The target, a zinc dependent phospholipase C family protein from Oscillospiraceae, has this sequence: MKRESHRILGNYLMEQMKGLPAYRYQKAFLFGCTQPDSNPFTYLKGSRRAQRLRGHNYRNAERCMSRMARLLEAREQWRMLDYYRLGKLIHYTSDAFTYAHNETFDKSIHEHRLYEMQLQRIFKITLALSRRAENEMNREEESAMEAIRAAHERYMEGMRSLQTDVQYILGMTHQVFSTLIPEAA

The starting design is a 64-residue minibinder: MVYHIFVFTEELVEDIEKVAKKILSRPNSPKVQRLIRLLLEGLLQAKNEEEVREALKKVEKELQ

Computed backbone of the complex, before any changes:
Amino acid sequence: MKRESHRILGNYLMEQMKGLPAYRYQKAFLFGCTQPDSNPFTYLKGSRRAQRLRGHNYRNAERCMSRMARLLEAREQWRMLDYYRLGKLIHYTSDAFTYAHNETFDKSIHEHRLYEMQLQRIFKITLALSRRAENEMNREEESAMEAIRAAHERYMEGMRSLQTDVQYILGMTHQVFSTLIPEAA
Amino acid sequence: MVYHIFVFTEELVEDIEKVAKKILSRPNSPKVQRLIRLLLEGLLQAKNEEEVREALKKVEKELQ
């Protein structure tokens, strides 16, 4: 997804909380969503050989996502670094369910740009509507990474469309966020 | 050739944006909440452009 889409998604997820954490933690989370690795290829640079051998960008990101999820699951009291890590995890989760970022994308650079532009437009509309909608937050008891792996297998077997990407991005990032973020007492 | 369109026509994206703006410009109400859910379901569960257009038509009918 584009940087603006990641920012909008991060804000949307924060708005779903009953009680917001301190402003410094909100900023750390949003920074993780958008900034330190807004170039995910730099993050995957050391994994290029594994990526070529396996042929999947998600597989290279999956190990780092698993490490971040395990670190977050082990934390009882969150610090700024933990909110930053959650932001990064949300960023990579949303990219994992973006067709143009998966290795099966066999279109031109022009088609990639068109897809990303339309995805951003549809995503903005969907989030604006969802922000106004009255939603009940549901919590899963399973591991965030187990949910991501299962969903990604289904996603890769399913139909490629903007609607599929939006559906998986919203569903999976909401689930990861709600499963991992500490509840306010 | 892919039977499922991985992108929408520009006309459809513009129509989605127009209808959503109309809903979002209104103050919150039970009717607005129902229209939001109707449009969201049409966007997220539609299998093709035709189903999205059907959802847009239903929403626009109630906005009149």

The site is largely helical. Target residues I122, I125 and L129 form a hydrophobic strip, flanked by R121 at one end and R132 at the other, with Y115, Q118 and Q163 nearby. The binder lays two helices along the strip, forms salt bridges from its E10 and E17 to target R121, and extends its N-terminal loop toward target Y115. Every structure here is modeled, and every binding outcome is predicted rather than measured.

Round 1 makes the mutation V7Y. Against the target, this form is predicted to perform on a par with the starting design. Valine in the N-terminal loop already touches target Y115 and Q118; tyrosine adds L114 and a hydrogen bond to the backbone of E111. The longer reach brings no clear benefit here, so the starting design remains the current lead.

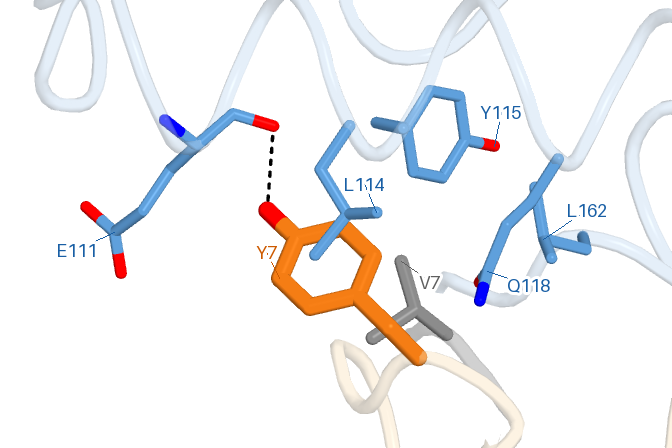
V7Y is shown near target E111, L114, Y115 and Q118, with the old side chain gray, the new one orange and target residues blue. Each close-up shows one of several predicted models, with close polar atoms joined by dashes; a bond that most other predictions lack is treated as absent in the text.

For round 2, consider K47I, which leaves predicted binding unchanged. Neither lysine nor isoleucine makes lasting contact from this loop after the second helix, so the added hydrophobic surface probably has nothing to bury against. Lysine stays.

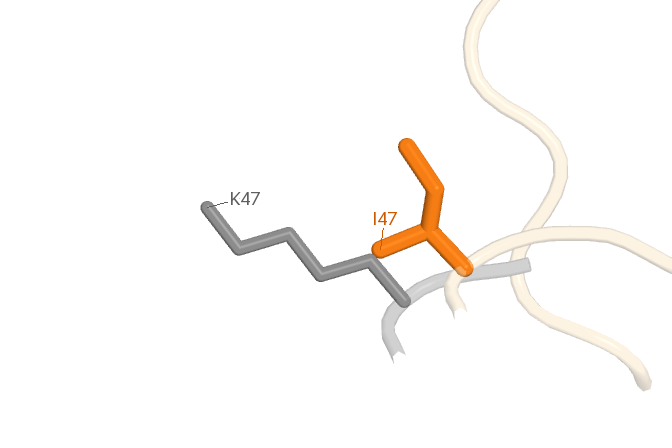
K47I is shown, with no target residue close enough to draw.

Given F6Y in round 3, the expected binding is unaltered. The loop phenylalanine lies against target K107 and Y115, whereas tyrosine meets Y99 and Y115. One neighbor is exchanged for another, apparently an even trade, and F6 is retained.

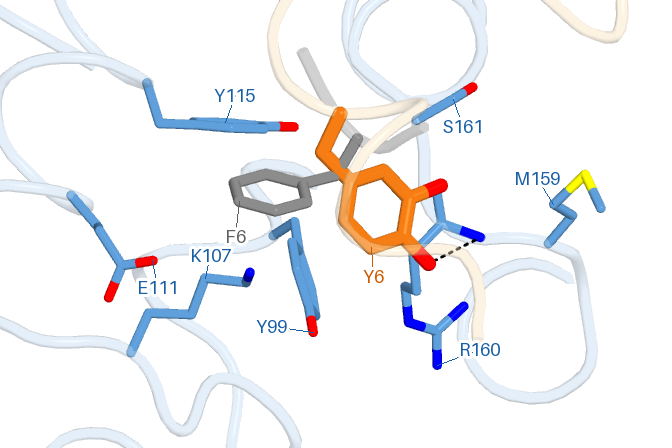
F6Y is shown among target residues including Y99, K107 and Y115.

Round 4 tries V13F, and modeled binding rises. From the first helix, valine reaches only target R121, while phenylalanine also covers Q118 and I122. The larger ring plausibly fills space at the end of the hydrophobic strip, shielding nonpolar surface from water. V13F enters the current lead.

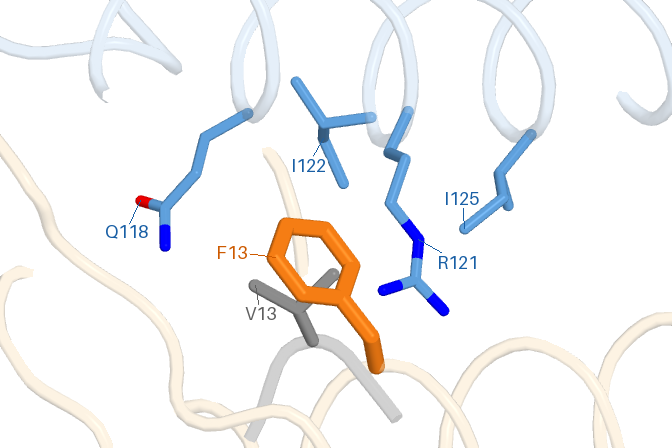
V13F is shown against target Q118, R121, I122 and I125.

In round 5, given I5Y and V7Y together, predicted binding rises. At binder position 5, tyrosine keeps contact with target Y115 and trades Y99 for S161. At position 7, a valine that only grazes target Q118 gives way to a ring resting on L114, Y115 and Q118. Broader coverage of this helix may explain the gain, but the comparison cannot divide the credit, and V7Y alone was neutral in the starting design. Both mutations are carried forward.

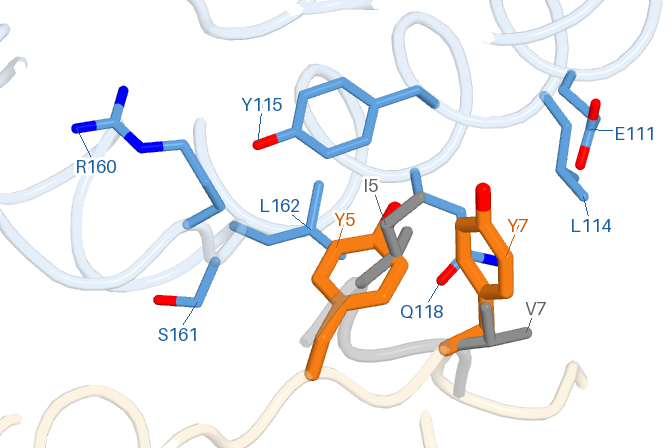
I5Y and V7Y are shown near target L114, Y115, Q118 and S161, with the old binder laid onto the new pose.

The I16V form, in round 6, is predicted to perform about as well as the current lead. Both side chains reach target I125 from the first helix, which suggests that isoleucine's extra carbon is dispensable. The lead keeps I16.

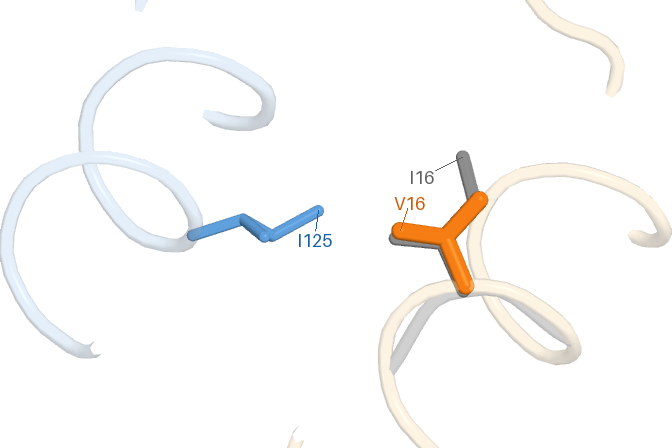
I16V is shown beside target I125.

Round 7 turns to Q33S with L43S, a pair that hurts predicted binding. In the second helix, Q33 hydrogen bonds to the backbone of target R132 and E134, but the shorter serine merely brushes R132. L43 lightly touches target I125, L129 and Q163, and serine keeps only the faint contact with Q163. Lost polar reach, lost hydrophobic bulk or both could be responsible. A new hydrogen bond from binder N28 to target R132 does not make up the difference, and the pair is discarded.

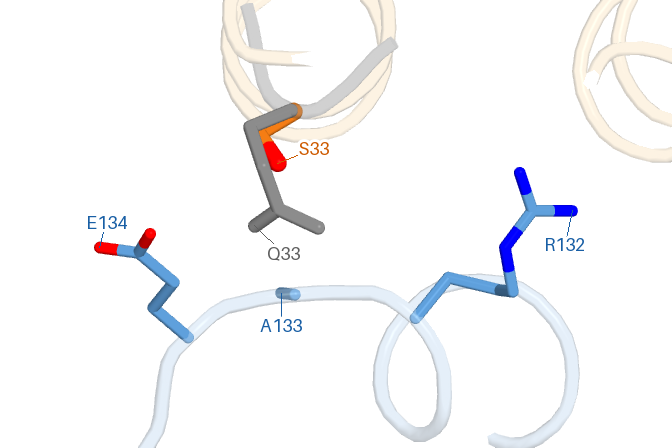
Q33S is shown near target R132, A133 and E134.

For H4K with N28Q, in round 8, predicted affinity shows no departure from the current lead. Lysine gives up the histidine's contact with target M159. In the loop between the helices, N28 hydrogen bonds to target E134, whereas glutamine bonds to R132, including its backbone. The changes may offset each other, or each may matter little. Neither is kept.

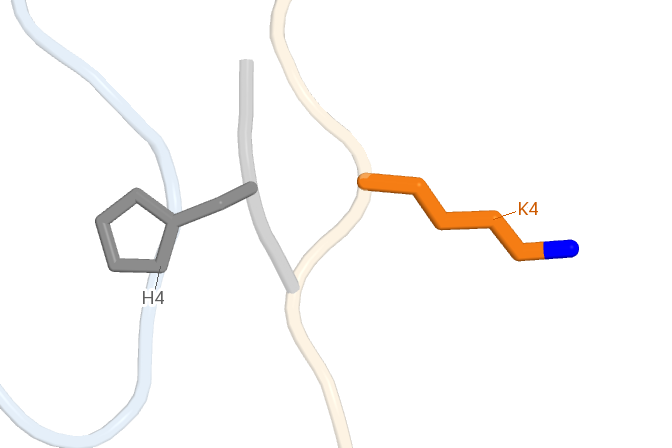
H4K is shown with the old binder laid onto the new pose and no target residue close enough to draw.

In round 9, the form carrying H4N and F8M is predicted to perform worse than the current lead. Asparagine only skims target M159 and R160, where histidine rested on M159. Methionine preserves the backbone hydrogen bond from position 8 to target Q118, but contacts Q163 in place of I122 and L162. Binder A46 also loses its backbone hydrogen bond to target Q163. Removing the ring from two hydrophobic partners is a plausible cause, although F8M is not tested alone. H4 and F8 stay.

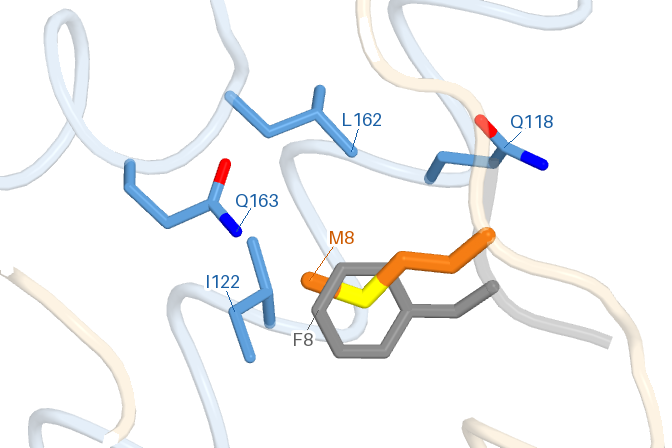
F8M is shown among target Q118, I122, L162 and Q163.

Given Q45H in round 10, binding is expected to be unaltered. Either residue sits at the end of the second helix, in glancing contact with target Q167. Binder L43 settles against target I122 and I125 in this model, without evident benefit, and the lead is unchanged.

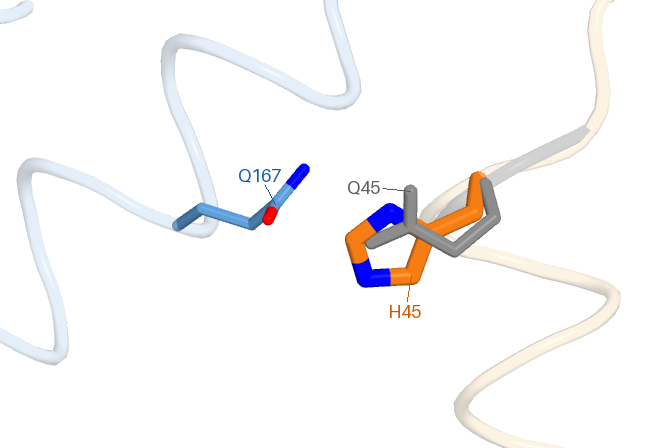
Q45H is shown beside target Q167.

Round 11 tries L44Q, and modeled binding holds steady. Leucine in the second helix contacts target V166 and Q167; glutamine keeps only Q167, and the backbone bond from binder A46 to target Q163 disappears. The contacts do not explain why these losses are tolerated. L44 is retained.

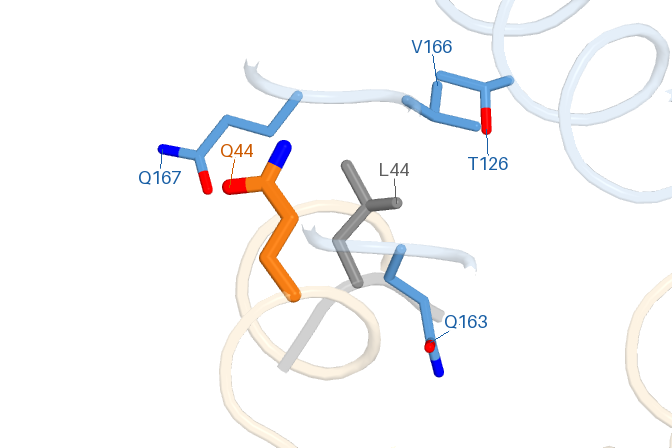
L44Q is shown near target T126, Q163, V166 and Q167.

With L43F in round 12, predicted binding rises. Leucine makes only marginal contact with target I125, L129 and Q163. Phenylalanine sits against I122, I125 and L129, and a backbone hydrogen bond links it to Q163. The ring appears to span a gap between the second helix and the hydrophobic strip that leucine fills incompletely. As at position 13, a larger nonpolar side chain suits a nonpolar surface, and L43F joins the current lead.

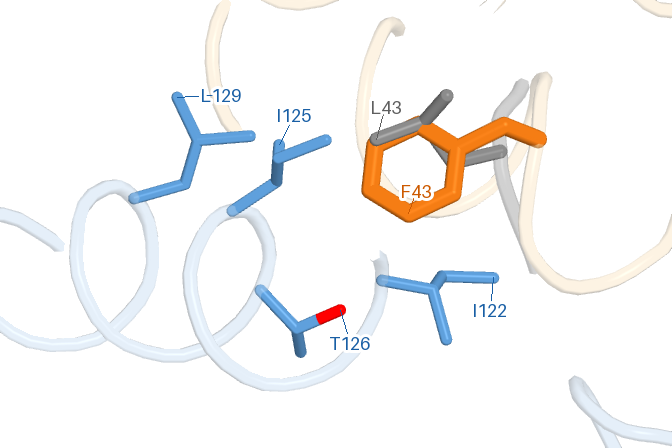
L43F is shown against target I122, I125, T126 and L129.

For Y5I, in round 13, predicted affinity improves over the current lead. This restores the starting loop residue. In the lead's model, tyrosine touches target Y99, K107, Y115 and S161; isoleucine keeps the first three and exchanges polar S161 for hydrophobic L162. Binder Y7 also gains contact with target Y115 and E111, including a hydrogen bond to the latter, although binder Y3 loses target Y99 and binder N28 loses its bond to target E134. The compact side chain may let Y7 seat better, which suggests that the gain in round 5 owed more to Y7, though the background has since changed. Y5I is carried forward.

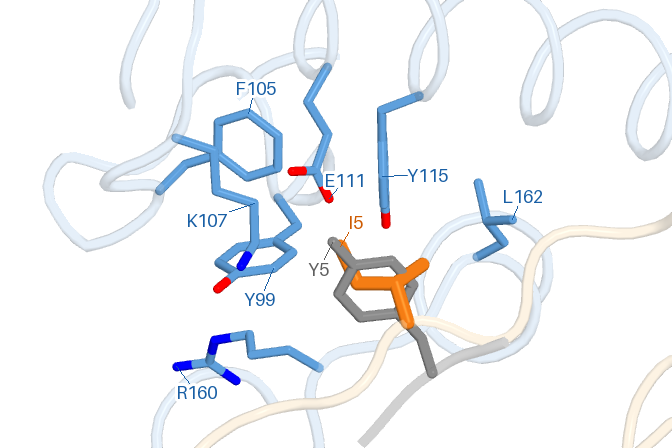
Y5I is shown among target residues including Y99, K107, E111, Y115 and L162.

The Y3L form, in round 14, is predicted to match the current lead. Tyrosine leans on target R160, while leucine finds no stable partner. Binder V2 takes up the contact with R160, so the chain end may simply rearrange. Y3 stays.

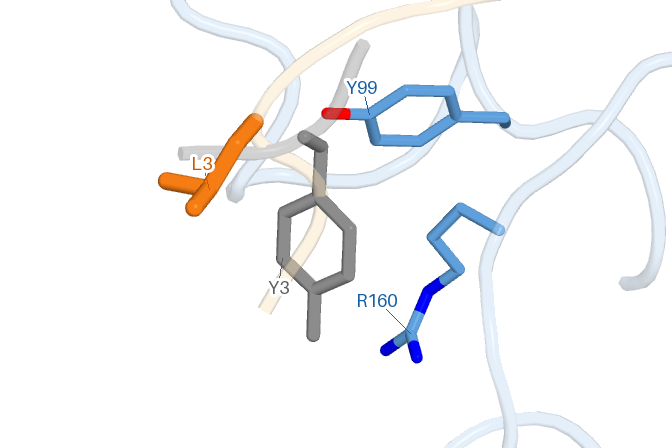
Y3L is shown near target Y99 and R160.

Round 15 takes up P27A, which does not change predicted binding. Proline and alanine both lie at the fringe of target R132, suggesting that this position between the helices needs no rigid ring. Binder F43 loses its backbone bond to target Q163 at no apparent cost. The lead keeps proline.

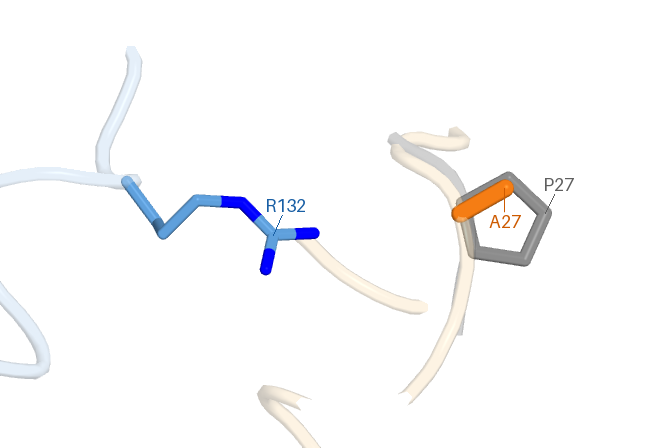
P27A is shown beside target R132.

Given A46Q in round 16, the expected binding is greatly diminished. Alanine, just past the second helix, makes a backbone hydrogen bond to target Q163, which glutamine scarcely contacts. That bond was lost without penalty in round 11, so it is unlikely to be the whole explanation. Here binder I5 also loses target K107, and binder Y7 loses both its hydrogen bond and its packing with target E111. The larger side chain may shift how the binder sits, disturbing the N-terminal loop. The mutation is rejected.

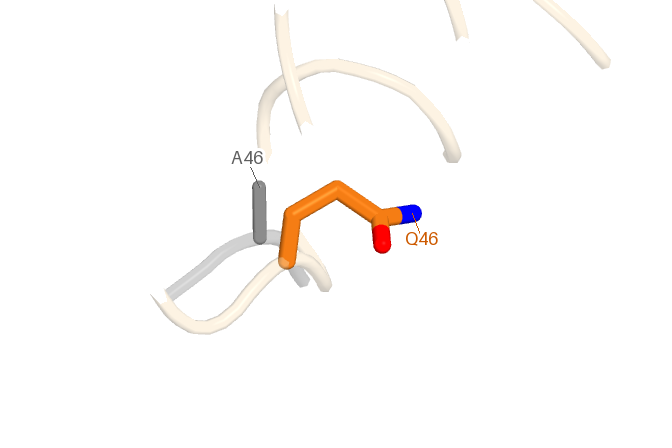
A46Q is shown, with no target residue close enough to draw.

The best design overall is the lead from round 13, which carries V7Y, V13F and L43F and is predicted to bind far better than the start. Its sequence is: MVYHIFYFTEELFEDIEKVAKKILSRPNSPKVQRLIRLLLEGFLQAKNEEEVREALKKVEKELQ

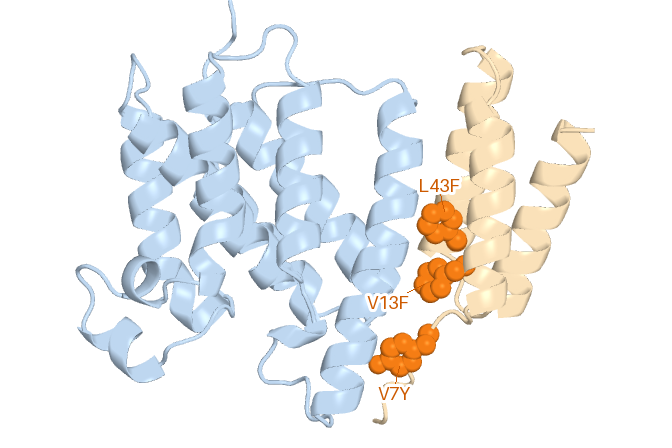
The whole final complex is shown with the target pale blue, the binder pale orange and the side chains that differ from the start as orange spheres.

Against this target, the predictions favor large hydrophobic side chains over the strip formed by I122, I125 and L129. Phenylalanines at binder positions 13 and 43 have the clearest support, since each helps as a single mutation. In the N-terminal loop, the favored combination is a compact isoleucine at 5 and a tyrosine at 7 around target Y115, with F8 retained beside target I122. Polar contacts border this core: binder E10 and E17, which are never varied, pair with target R121, and binder Q33 reaches the target backbone at R132 and E134.

The predictions also favor keeping the small alanine at binder position 46, where glutamine is very costly. They argue against serines at 33 and 43 together, and against F8M combined with H4N. The substitutions tried at peripheral positions such as 3, 27, 45 and 47 leave expected binding about where it was.